# Antibody substitutions against a MIP18 family-like protein

A leucine in a loop, just past two prolines, is the landmark of this site on a bacterial MIP18 family-like domain-containing protein. Neighboring helices complete the surface.

Target sequence: MPTKKQVETLLKTIPDPELGISVVDLGLIYGVTVAPKTGMVTILMTLTTIGCPLFHLIADPIKEAVGGLPGVKKVDVDLTFEPPWSVELMSREARIQLGFD

Starting antibody Fv: VH: QVQLVQSGAEVKKPGSSVKVSCKASGGTADLVLYHWVRQAPGQGLEWIGRIIPEDGITNYNQKFKGRATITADKSTSTAYMELSSLRSEDTAVYYCARELILSGLQRIYWGQGTLVTVSS VL: QIQLTQSPSSLSASVGDRVTITCSASSSVYGIYWYQQKPGKAPKAWIYYTNRLASGVPSRFSGSGSGTDYTLTISSLQPEDFATYYCQQNYGYPWTFGGGTKVEIK

Backbone model:
């Protein structure tokens, strides 16, 4: 089973489909839960807009990447807007690269 | 500047193993990955797998699972790929590709390639 | 595993021509990458993530596409553009590459 940190590191490799910037640097990941007894990993995440039809384009690569880790039996990617996403959740470097001073 | 230098060409007999090295220098990144990709003569590119040296986590193309072993040494910035039970169809140029992720943006740099010839 | 089909497999064109190379995926992807490879050399990253040129890539190159269909375009072909171009997806594992398009200058 992976650790929470190992999952968080792997998530840095997952780009947002529209921006091509890691979901981590965009502030889309709200939490990671690893349940060693069941083999389940849960990723709690958001989107930049409510009702975005592209959620599965982000969730599916996450499920495939995390599901490939030893001992993982199931990956859930849960969507929430509590709290709502905002530009302040992006890393400083990502804001600069996207032109949000 | 990012530089990747791979070990020299090898001639191997069927049934043996080969271990190719890839030493990296330069580049600033939040996360580093090493990928291995091969190219048979006159053919396209085939991904073998990758390693994340920070955690040692690997992912392999199922075609090579059981025969390929990818490792890394963080202290020397060197990645390795070992392929066992070699056969003639494994004759190819083997490339390492170093993926640098900085501020959520990737950059990919390739080594010069290592020719592995498998012949009886 | 996601298959990428490039078309054409080879082409010959004159200096100054507009050249278009296509890459079709067997299922939806995002972020198609393009590599240039010259004979006897390693591939070089050419276009990241559909349309972001790698450092040093001339502005005559562009990329576009979405879903399953992607293109690399050279607006005015130059002699130094002789190479084989490969598309690649990393949306799913394993990484897969297109079969390549060899561009020859007449």
């Amino acid at each position: 089973m992976p650790t929470k940190k190992q999952v968080e590191t792997l998530l840095k490799t997952i780009p947002d489909p529209e921006l091509g910037i890691s979901v981590v640097d965009l502030g889309l990941i709200y939490g990671v839960t690893v349940a060693p007894k069941t083999g389940m990993v849960t990723i709690l995440m958001t989107l930049t807009t409510i009702g975005c039809p592209l959620f599965h384009l982000i969730a599916d690569p996450i499920k495939e990447a995390v599901g490939g880790l030893p001992g993982v039996k199931k990956v859930d990617v849960d969507l929430t807007f509590e709290p709502p996403w905002s530009v302040e959740l992006m890393s400083r470097e990502a804001r600069i690269q996207l032109g949000f001073d | 500047q990012v530089q990747l230098v791979q070990s020299g060409a090898e001639v191997k007999k069927p049934g043996s193993s080969v271990k190719v090295s890839c030493k990296a220098s330069g580049g600033t990144a939040d996360l580093v990955l090493y990928h291995w990709v091969r190219q048979a003569p006159g053919q396209g590119l085939e991904w073998i797998g990758r390693i994340i040296p920070e955690d040692g986590i690997t992912n392999y193309n199922q075609k090579f699972k059981g025969r390929a072993t990818i490792t890394a040494d963080k202290s020397t910035s060197t990645a390795y790929m070992e392929l066992s039970s070699l056969r003639s169809e494994d004759t190819a140029v083997y490339y390492c590709a170093r993926e640098l992720i900085l501020s959520g943006l990737q950059r990919i740099y390739w080594g010069q390639g290592t020719l592995v010839t498998v012949s009886s | 595993q996601i298959q990428l089909t490039q078309s054409p497999s080879s082409l010959s064109a004159s200096v100054g021509d507009r050249v278009t190379i296509t890459c079709s995926a067997s299922s939806s992807v995002y972020g198609i990458y393009w590599y240039q490879q010259k004979p006897g050399k390693a591939p070089k990253a050419w276009i990241y993530y559909t349309n972001r040129l790698a450092s040093g890539v001339p502005s005559r190159f562009s990329g576009s596409g979405s879903g399953t269909d992607y293109t690399l375009t050279i607006s005015s072909l130059q002699p130094e553009d002789f190479a084989t171009y490969y598309c690649q997806q990393n949306y799913g594992y394993p990484w897969t590459f297109g079969g390549g398009t060899k561009v020859e200058i007449k």

HC and LC mark the antibody's heavy and light chains, and residues without a chain label belong to the target. Numbering is sequential along each chain. The baseline is the best design so far. Every structure and effect here is computed, with no experimental confirmation.

## HC I57L

Problem: Gain, loss or no change from HC I57L?

Solution: No change is predicted, so the baseline stays. Both isomers rest against Q6 and L69. Nearby, HC D55 gains a salt bridge to K5 and a hydrogen bond to T9, without evident benefit.

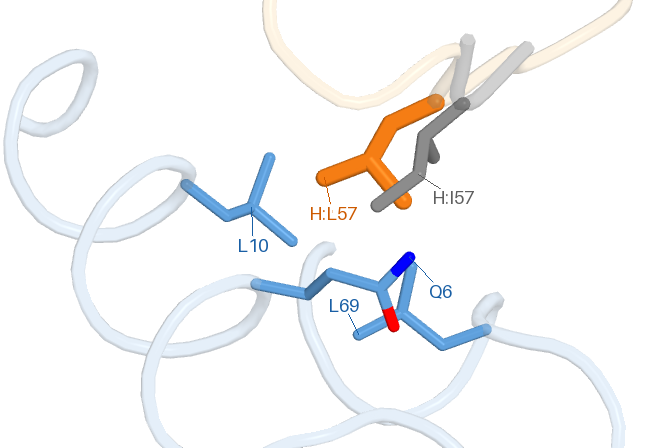
HC I57L near Q6, L10 and L69, with the old side chain gray, the new one orange and target residues blue. The close-ups each come from a single predicted structure, whose polar contacts are dashed; only those that persist from model to model count as bonds in the text.

## HC I101D, HC L105T, LC Y91N

Problem: What's the binding verdict on this trio?

Solution: Unfavorable: much weaker predicted binding. In the baseline, HC I101 meets T13, HC L105 meets I21 and Q97, and LC Y91 covers L57 and P61. The candidate cannot be placed reliably, perhaps because polar replacements remove hydrophobic packing.

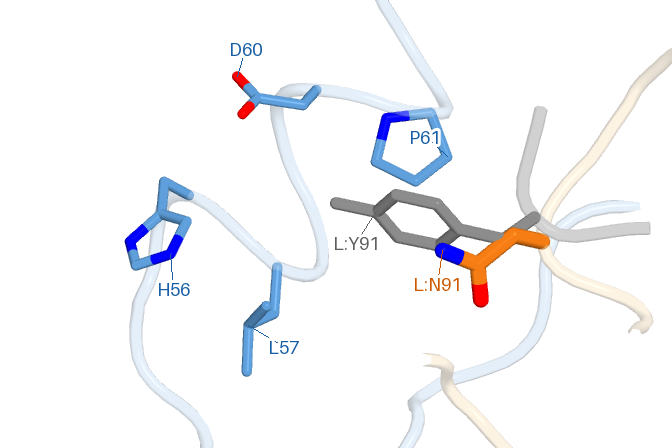
LC Y91N near H56, L57, D60 and P61.

## HC L33I, HC I57L, HC Q106I

Problem: Are these gain-of-affinity substitutions?

Solution: No, predicted affinity falls sharply, and the binding position becomes uncertain. HC L33 originally touches T13, while HC Q106 has no steady partner. Since HC I57L alone is neutral, suspicion falls on the other substitutions or the combination.

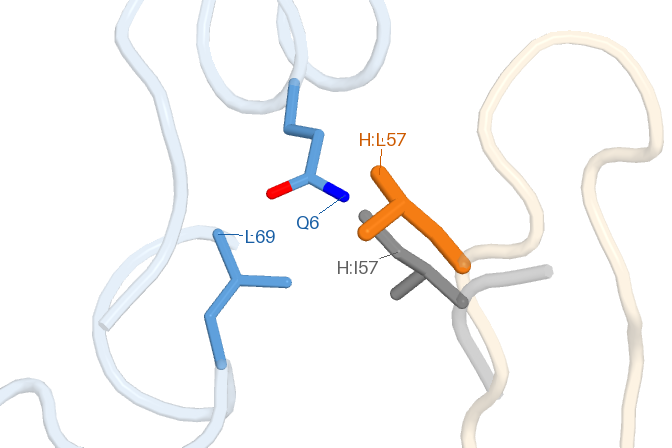
HC I57L beside Q6 and L69.

## HC G104M, HC L105N, LC Y49L, LC Y93R

Problem: Gain, loss or no change from this set?

Solution: A large predicted loss, with no dependable placement. The baseline's HC G104 backbone hydrogen-bonds to S22 and D25, HC L105 meets I21, LC Y49 lies along the L19 loop, and LC Y93 contacts E64 and A65. Disturbing any of these could matter.

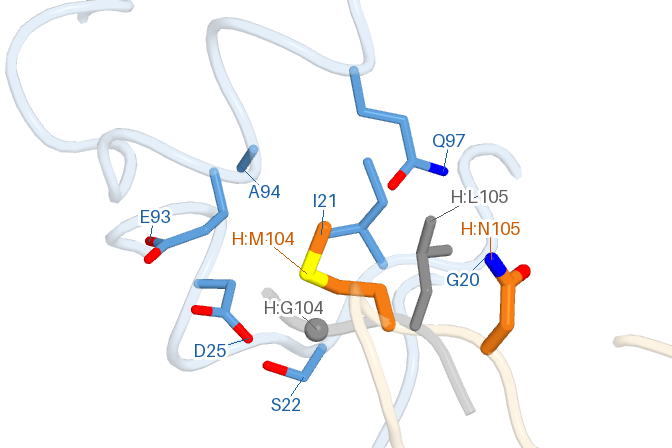
HC G104M and HC L105N near I21, S22, D25 and Q97.

## LC Y30W, LC R52G, LC Y91N, LC Y93N

Problem: What's the binding verdict on these light-chain substitutions?

Solution: Unfavorable: modelled binding is far weaker, and the arrangement is unresolved. The original tyrosines cover P17, L57, P61 and A65, and LC R52 hydrogen-bonds to the L19 backbone. Glycine and asparagine probably cannot reach as far.

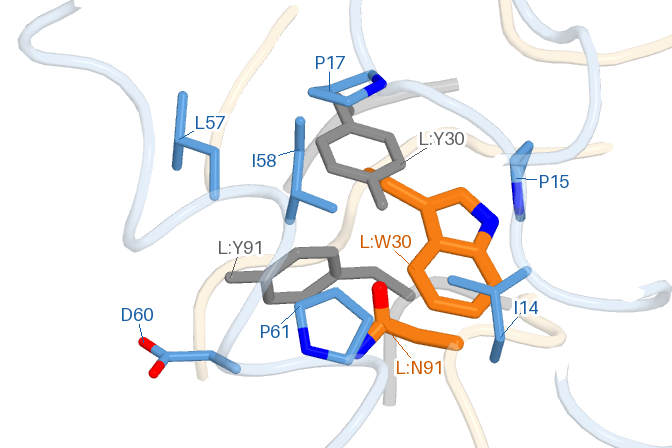
LC Y30W and LC Y91N near P15, P17, L57 and P61.

## HC D55F, HC I57L, HC Q106I, LC Y49F

Problem: Is this a gain-of-affinity combination?

Solution: Yes, predicted affinity improves, and the candidate becomes the baseline. HC F55 keeps the aspartate's Q6 contact and adds T9, plausibly because a ring covers more of that helix. HC L57 retains L69 but leaves Q6, and HC I106 makes no steady contact.

LC F49, lacking the hydroxyl, loses the hydrogen bond to the D16 backbone and trades L19 for P17. HC L105 also leaves I21, and LC Y30 leaves L57. No single substitution can take the credit.

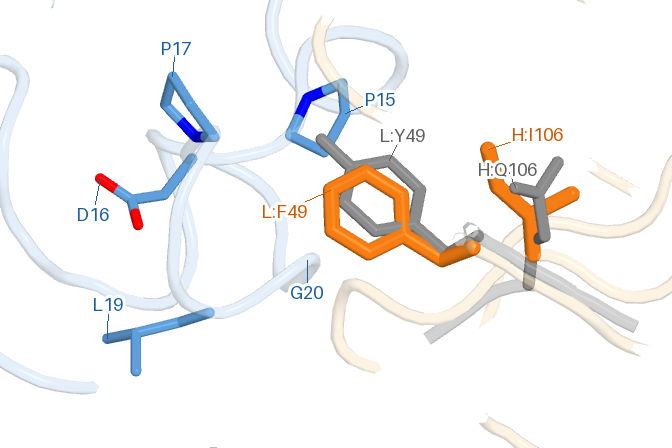
LC Y49F and HC Q106I, with P15, D16, P17, L19 and G20.

## HC A29S, HC L31I, LC G31N

Problem: Gain, loss or no change from these three?

Solution: A predicted gain, and all three enter the baseline. HC I31 settles against T13, which leucine only grazes. LC N31 adds a hydrogen bond to the P17 backbone, a natural partner for an amide. HC S29, like alanine, has no steady partner.

Elsewhere, the heavy chain gains packing on K12, L10 and L69, while the light chain loses some on the prolines. The additions apparently outweigh the losses.

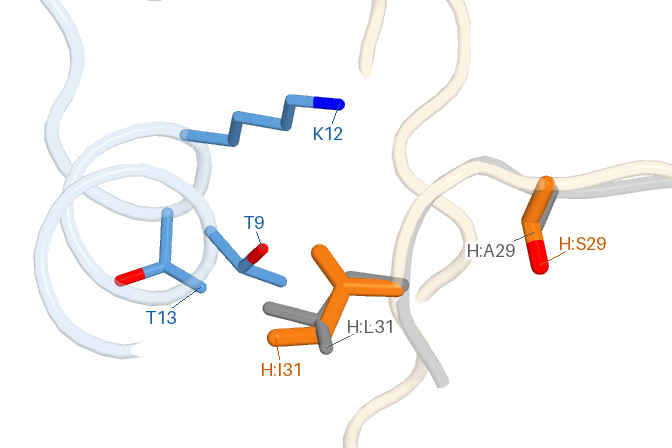
HC L31I and HC A29S, with T9, K12 and T13.

## LC N90S

Problem: What's the binding verdict on LC N90S?

Solution: Favorable: stronger predicted binding, so serine joins the baseline. Neither residue at this CDR-L3 position steadily contacts the target, yet HC I31 gains T9 and HC L105 regains I21. The effect seems indirect, and the contacts do not reveal its route.

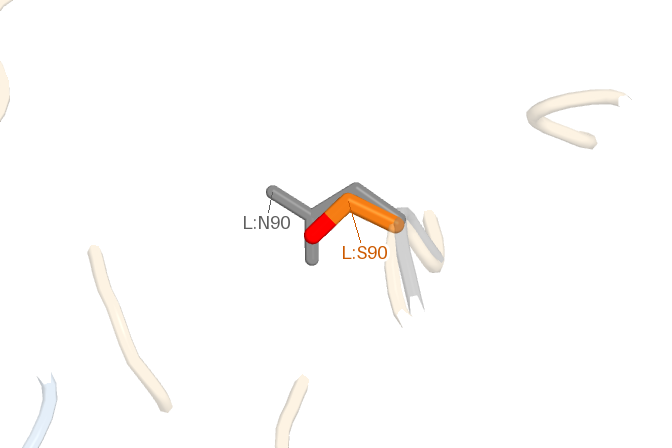
LC N90S, with no target residue close enough to draw.

## HC E54L, HC S103R, HC G104R

Problem: Do these substitutions raise affinity?

Solution: No, computed affinity drops steeply, and no trustworthy complex emerges. In the baseline, HC E54 only brushes T9, HC S103 meets E93, and HC G104 bonds to S22 and D25. Arginines might complement those acids, but may be too bulky for CDR-H3's close approach.

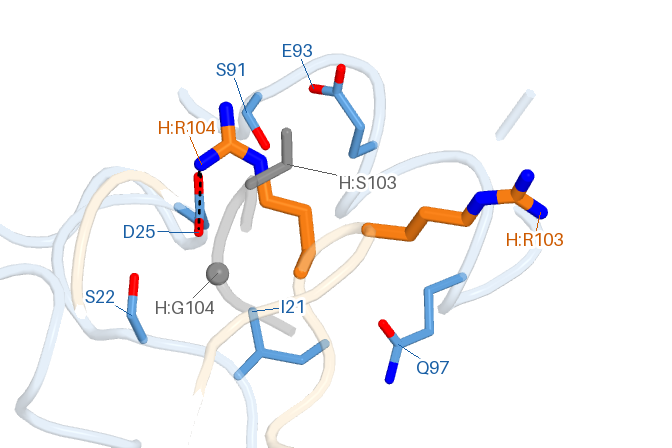
HC G104R and HC S103R near S22, D25 and E93.

## HC D30T, HC L57I, HC S103A, LC N31Y

Problem: Gain, loss or no change from this group?

Solution: A large predicted loss. HC T30 turns packing on K12 into a hydrogen bond and HC A103 keeps E93, but HC I57 leaves L10 and only skims G68, L69 and P70. LC Y31 touches P17 without the hydrogen bond. HC F55 also loses T9, and HC G104 its bond to D25. These losses may add up.

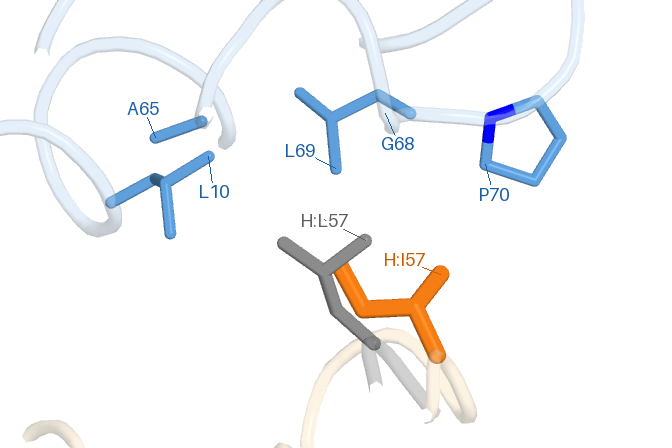
HC L57I near L10, G68, L69 and P70.

## HC D30Y, HC S103H, HC G104I

Problem: What's the binding verdict on this candidate?

Solution: Unfavorable: far weaker binding is expected. Larger side chains replace residues facing K12, E93 and the S22 backbone. Crowding is plausible, though the new contacts are too uncertain to read.

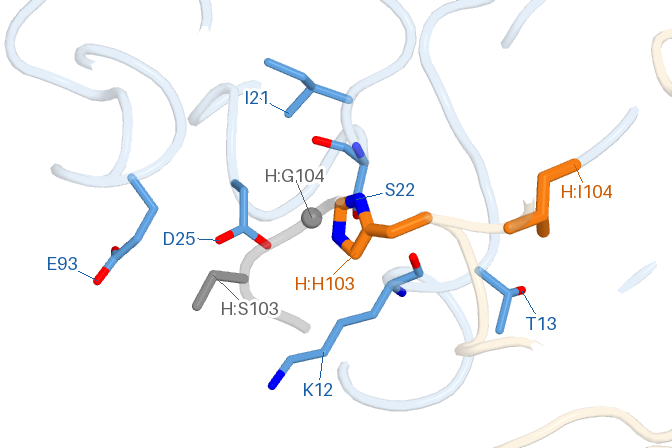
HC S103H and HC G104I, overlaid on the baseline's pose near S22, D25 and E93.

## HC F55W, HC G104T, LC R52H

Problem: Is this a gain-of-affinity trio?

Solution: No, it greatly reduces predicted affinity and leaves the placement in doubt. Tryptophan may overfill the space between Q6, T9, L10 and L69, threonine may obstruct backbone pairing with S22, and histidine may fall short of L19 and G20.

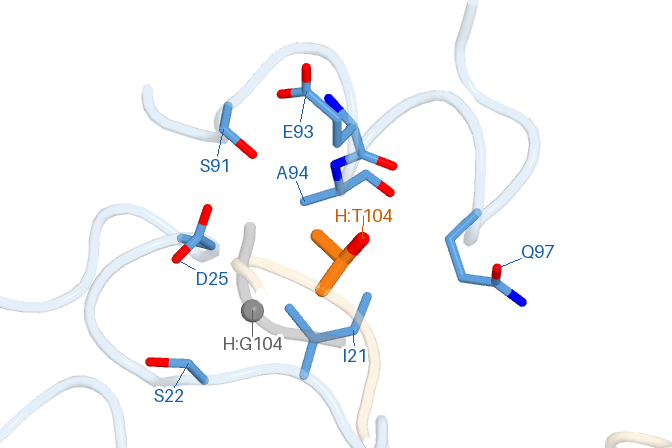
HC G104T, overlaid on the baseline's pose near I21, S22 and D25.

## LC R52F

Problem: Gain, loss or no change from LC R52F?

Solution: A predicted loss. This CDR-L2 arginine hydrogen-bonds to the backbone of L19 and G20, whereas phenylalanine only brushes L19 and Q97. Its ring has no donor for backbone carbonyls, which likely costs more than LC Y30 recovers by touching P17.

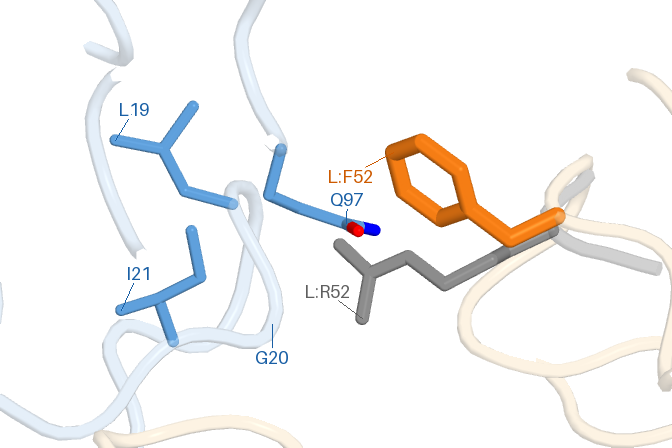
LC R52F near L19, G20, I21 and Q97.

## HC F55V, HC S103R, HC G104Q, LC N31Y

Problem: What's the binding verdict on these four?

Solution: Unfavorable: predicted binding is much weaker, and the antibody shifts. HC Q104 lies against I21, D25, E93 and A94 but lacks glycine's backbone hydrogen bonds, suggesting that packing is a poor replacement. HC R103 leaves E93, HC V55 bonds to Q6 but loses L10 and L69, and LC Y31 forfeits the bond to P17.

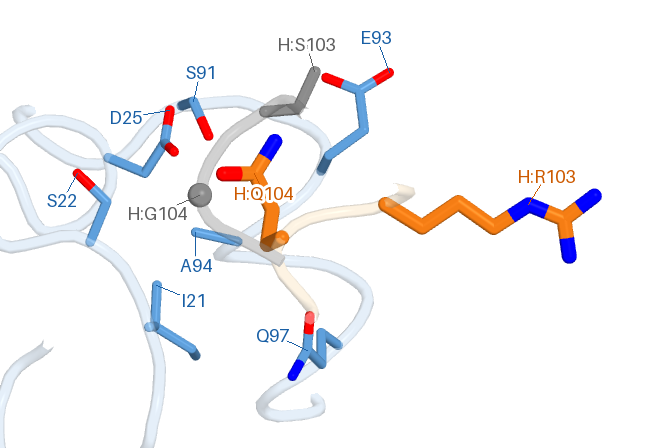
HC G104Q and HC S103R near I21, S22, D25 and E93.

## HC L33Q, HC F55M, HC I101H, HC S103H

Problem: Does this combination improve affinity?

Solution: No, modelled affinity declines. Each position keeps its partners: HC Q33 grazes T13, HC H101 rests on it, HC M55 spans Q6, T9, L10 and L69, and HC H103 meets E93. Apart from HC L105 losing I21, the contacts explain little.

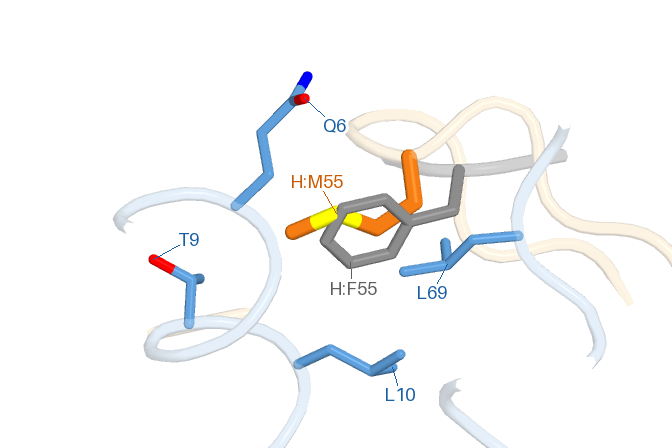
HC F55M beside Q6, T9, L10 and L69.

## What the target wants

The best design carries HC A29S, HC L31I, HC D55F, HC I57L, HC Q106I, LC G31N, LC Y49F and LC N90S. Its predicted binding is far better than the start's, and its interface is modelled with confidence.

Final sequence: VH: QVQLVQSGAEVKKPGSSVKVSCKASGGTSDIVLYHWVRQAPGQGLEWIGRIIPEFGLTNYNQKFKGRATITADKSTSTAYMELSSLRSEDTAVYYCARELILSGLIRIYWGQGTLVTVSS VL: QIQLTQSPSSLSASVGDRVTITCSASSSVYNIYWYQQKPGKAPKAWIYFTNRLASGVPSRFSGSGSGTDYTLTISSLQPEDFATYYCQQSYGYPWTFGGGTKVEIK

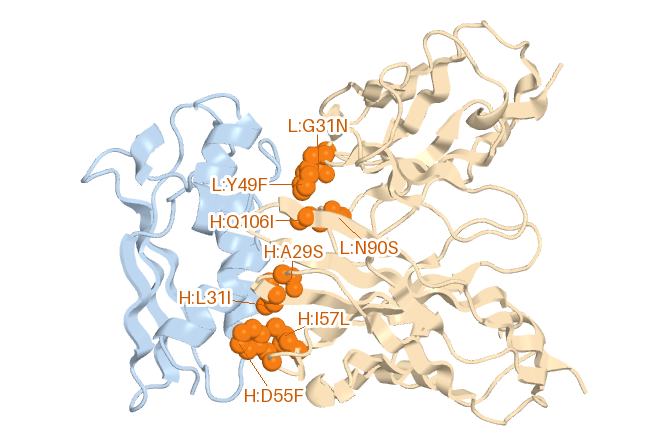
The whole final complex, with the target pale blue, the antibody pale orange and side chains that differ from the start as orange spheres.

The predictions favor hydrophobic cover over the helix from Q6 to T13, supplied by HC I31, HC F55, HC L57 and HC I101. HC L105 extends that cover to I21, LC F49 to P15 and G20, and LC Y30 and LC Y91 to L57. Along the target's loop they favor hydrogen bonds to the backbone: LC N31 to P17, LC R52 to L19 and G20, and HC G104 to S22. Away from direct contact, they prefer the small LC S90.

They argue against replacing LC R52 with a nonpolar ring, swapping hydrophobic contacts for small polar residues, or giving HC G104 a side chain. Every candidate that replaces this glycine fares far worse, although each carries other substitutions too.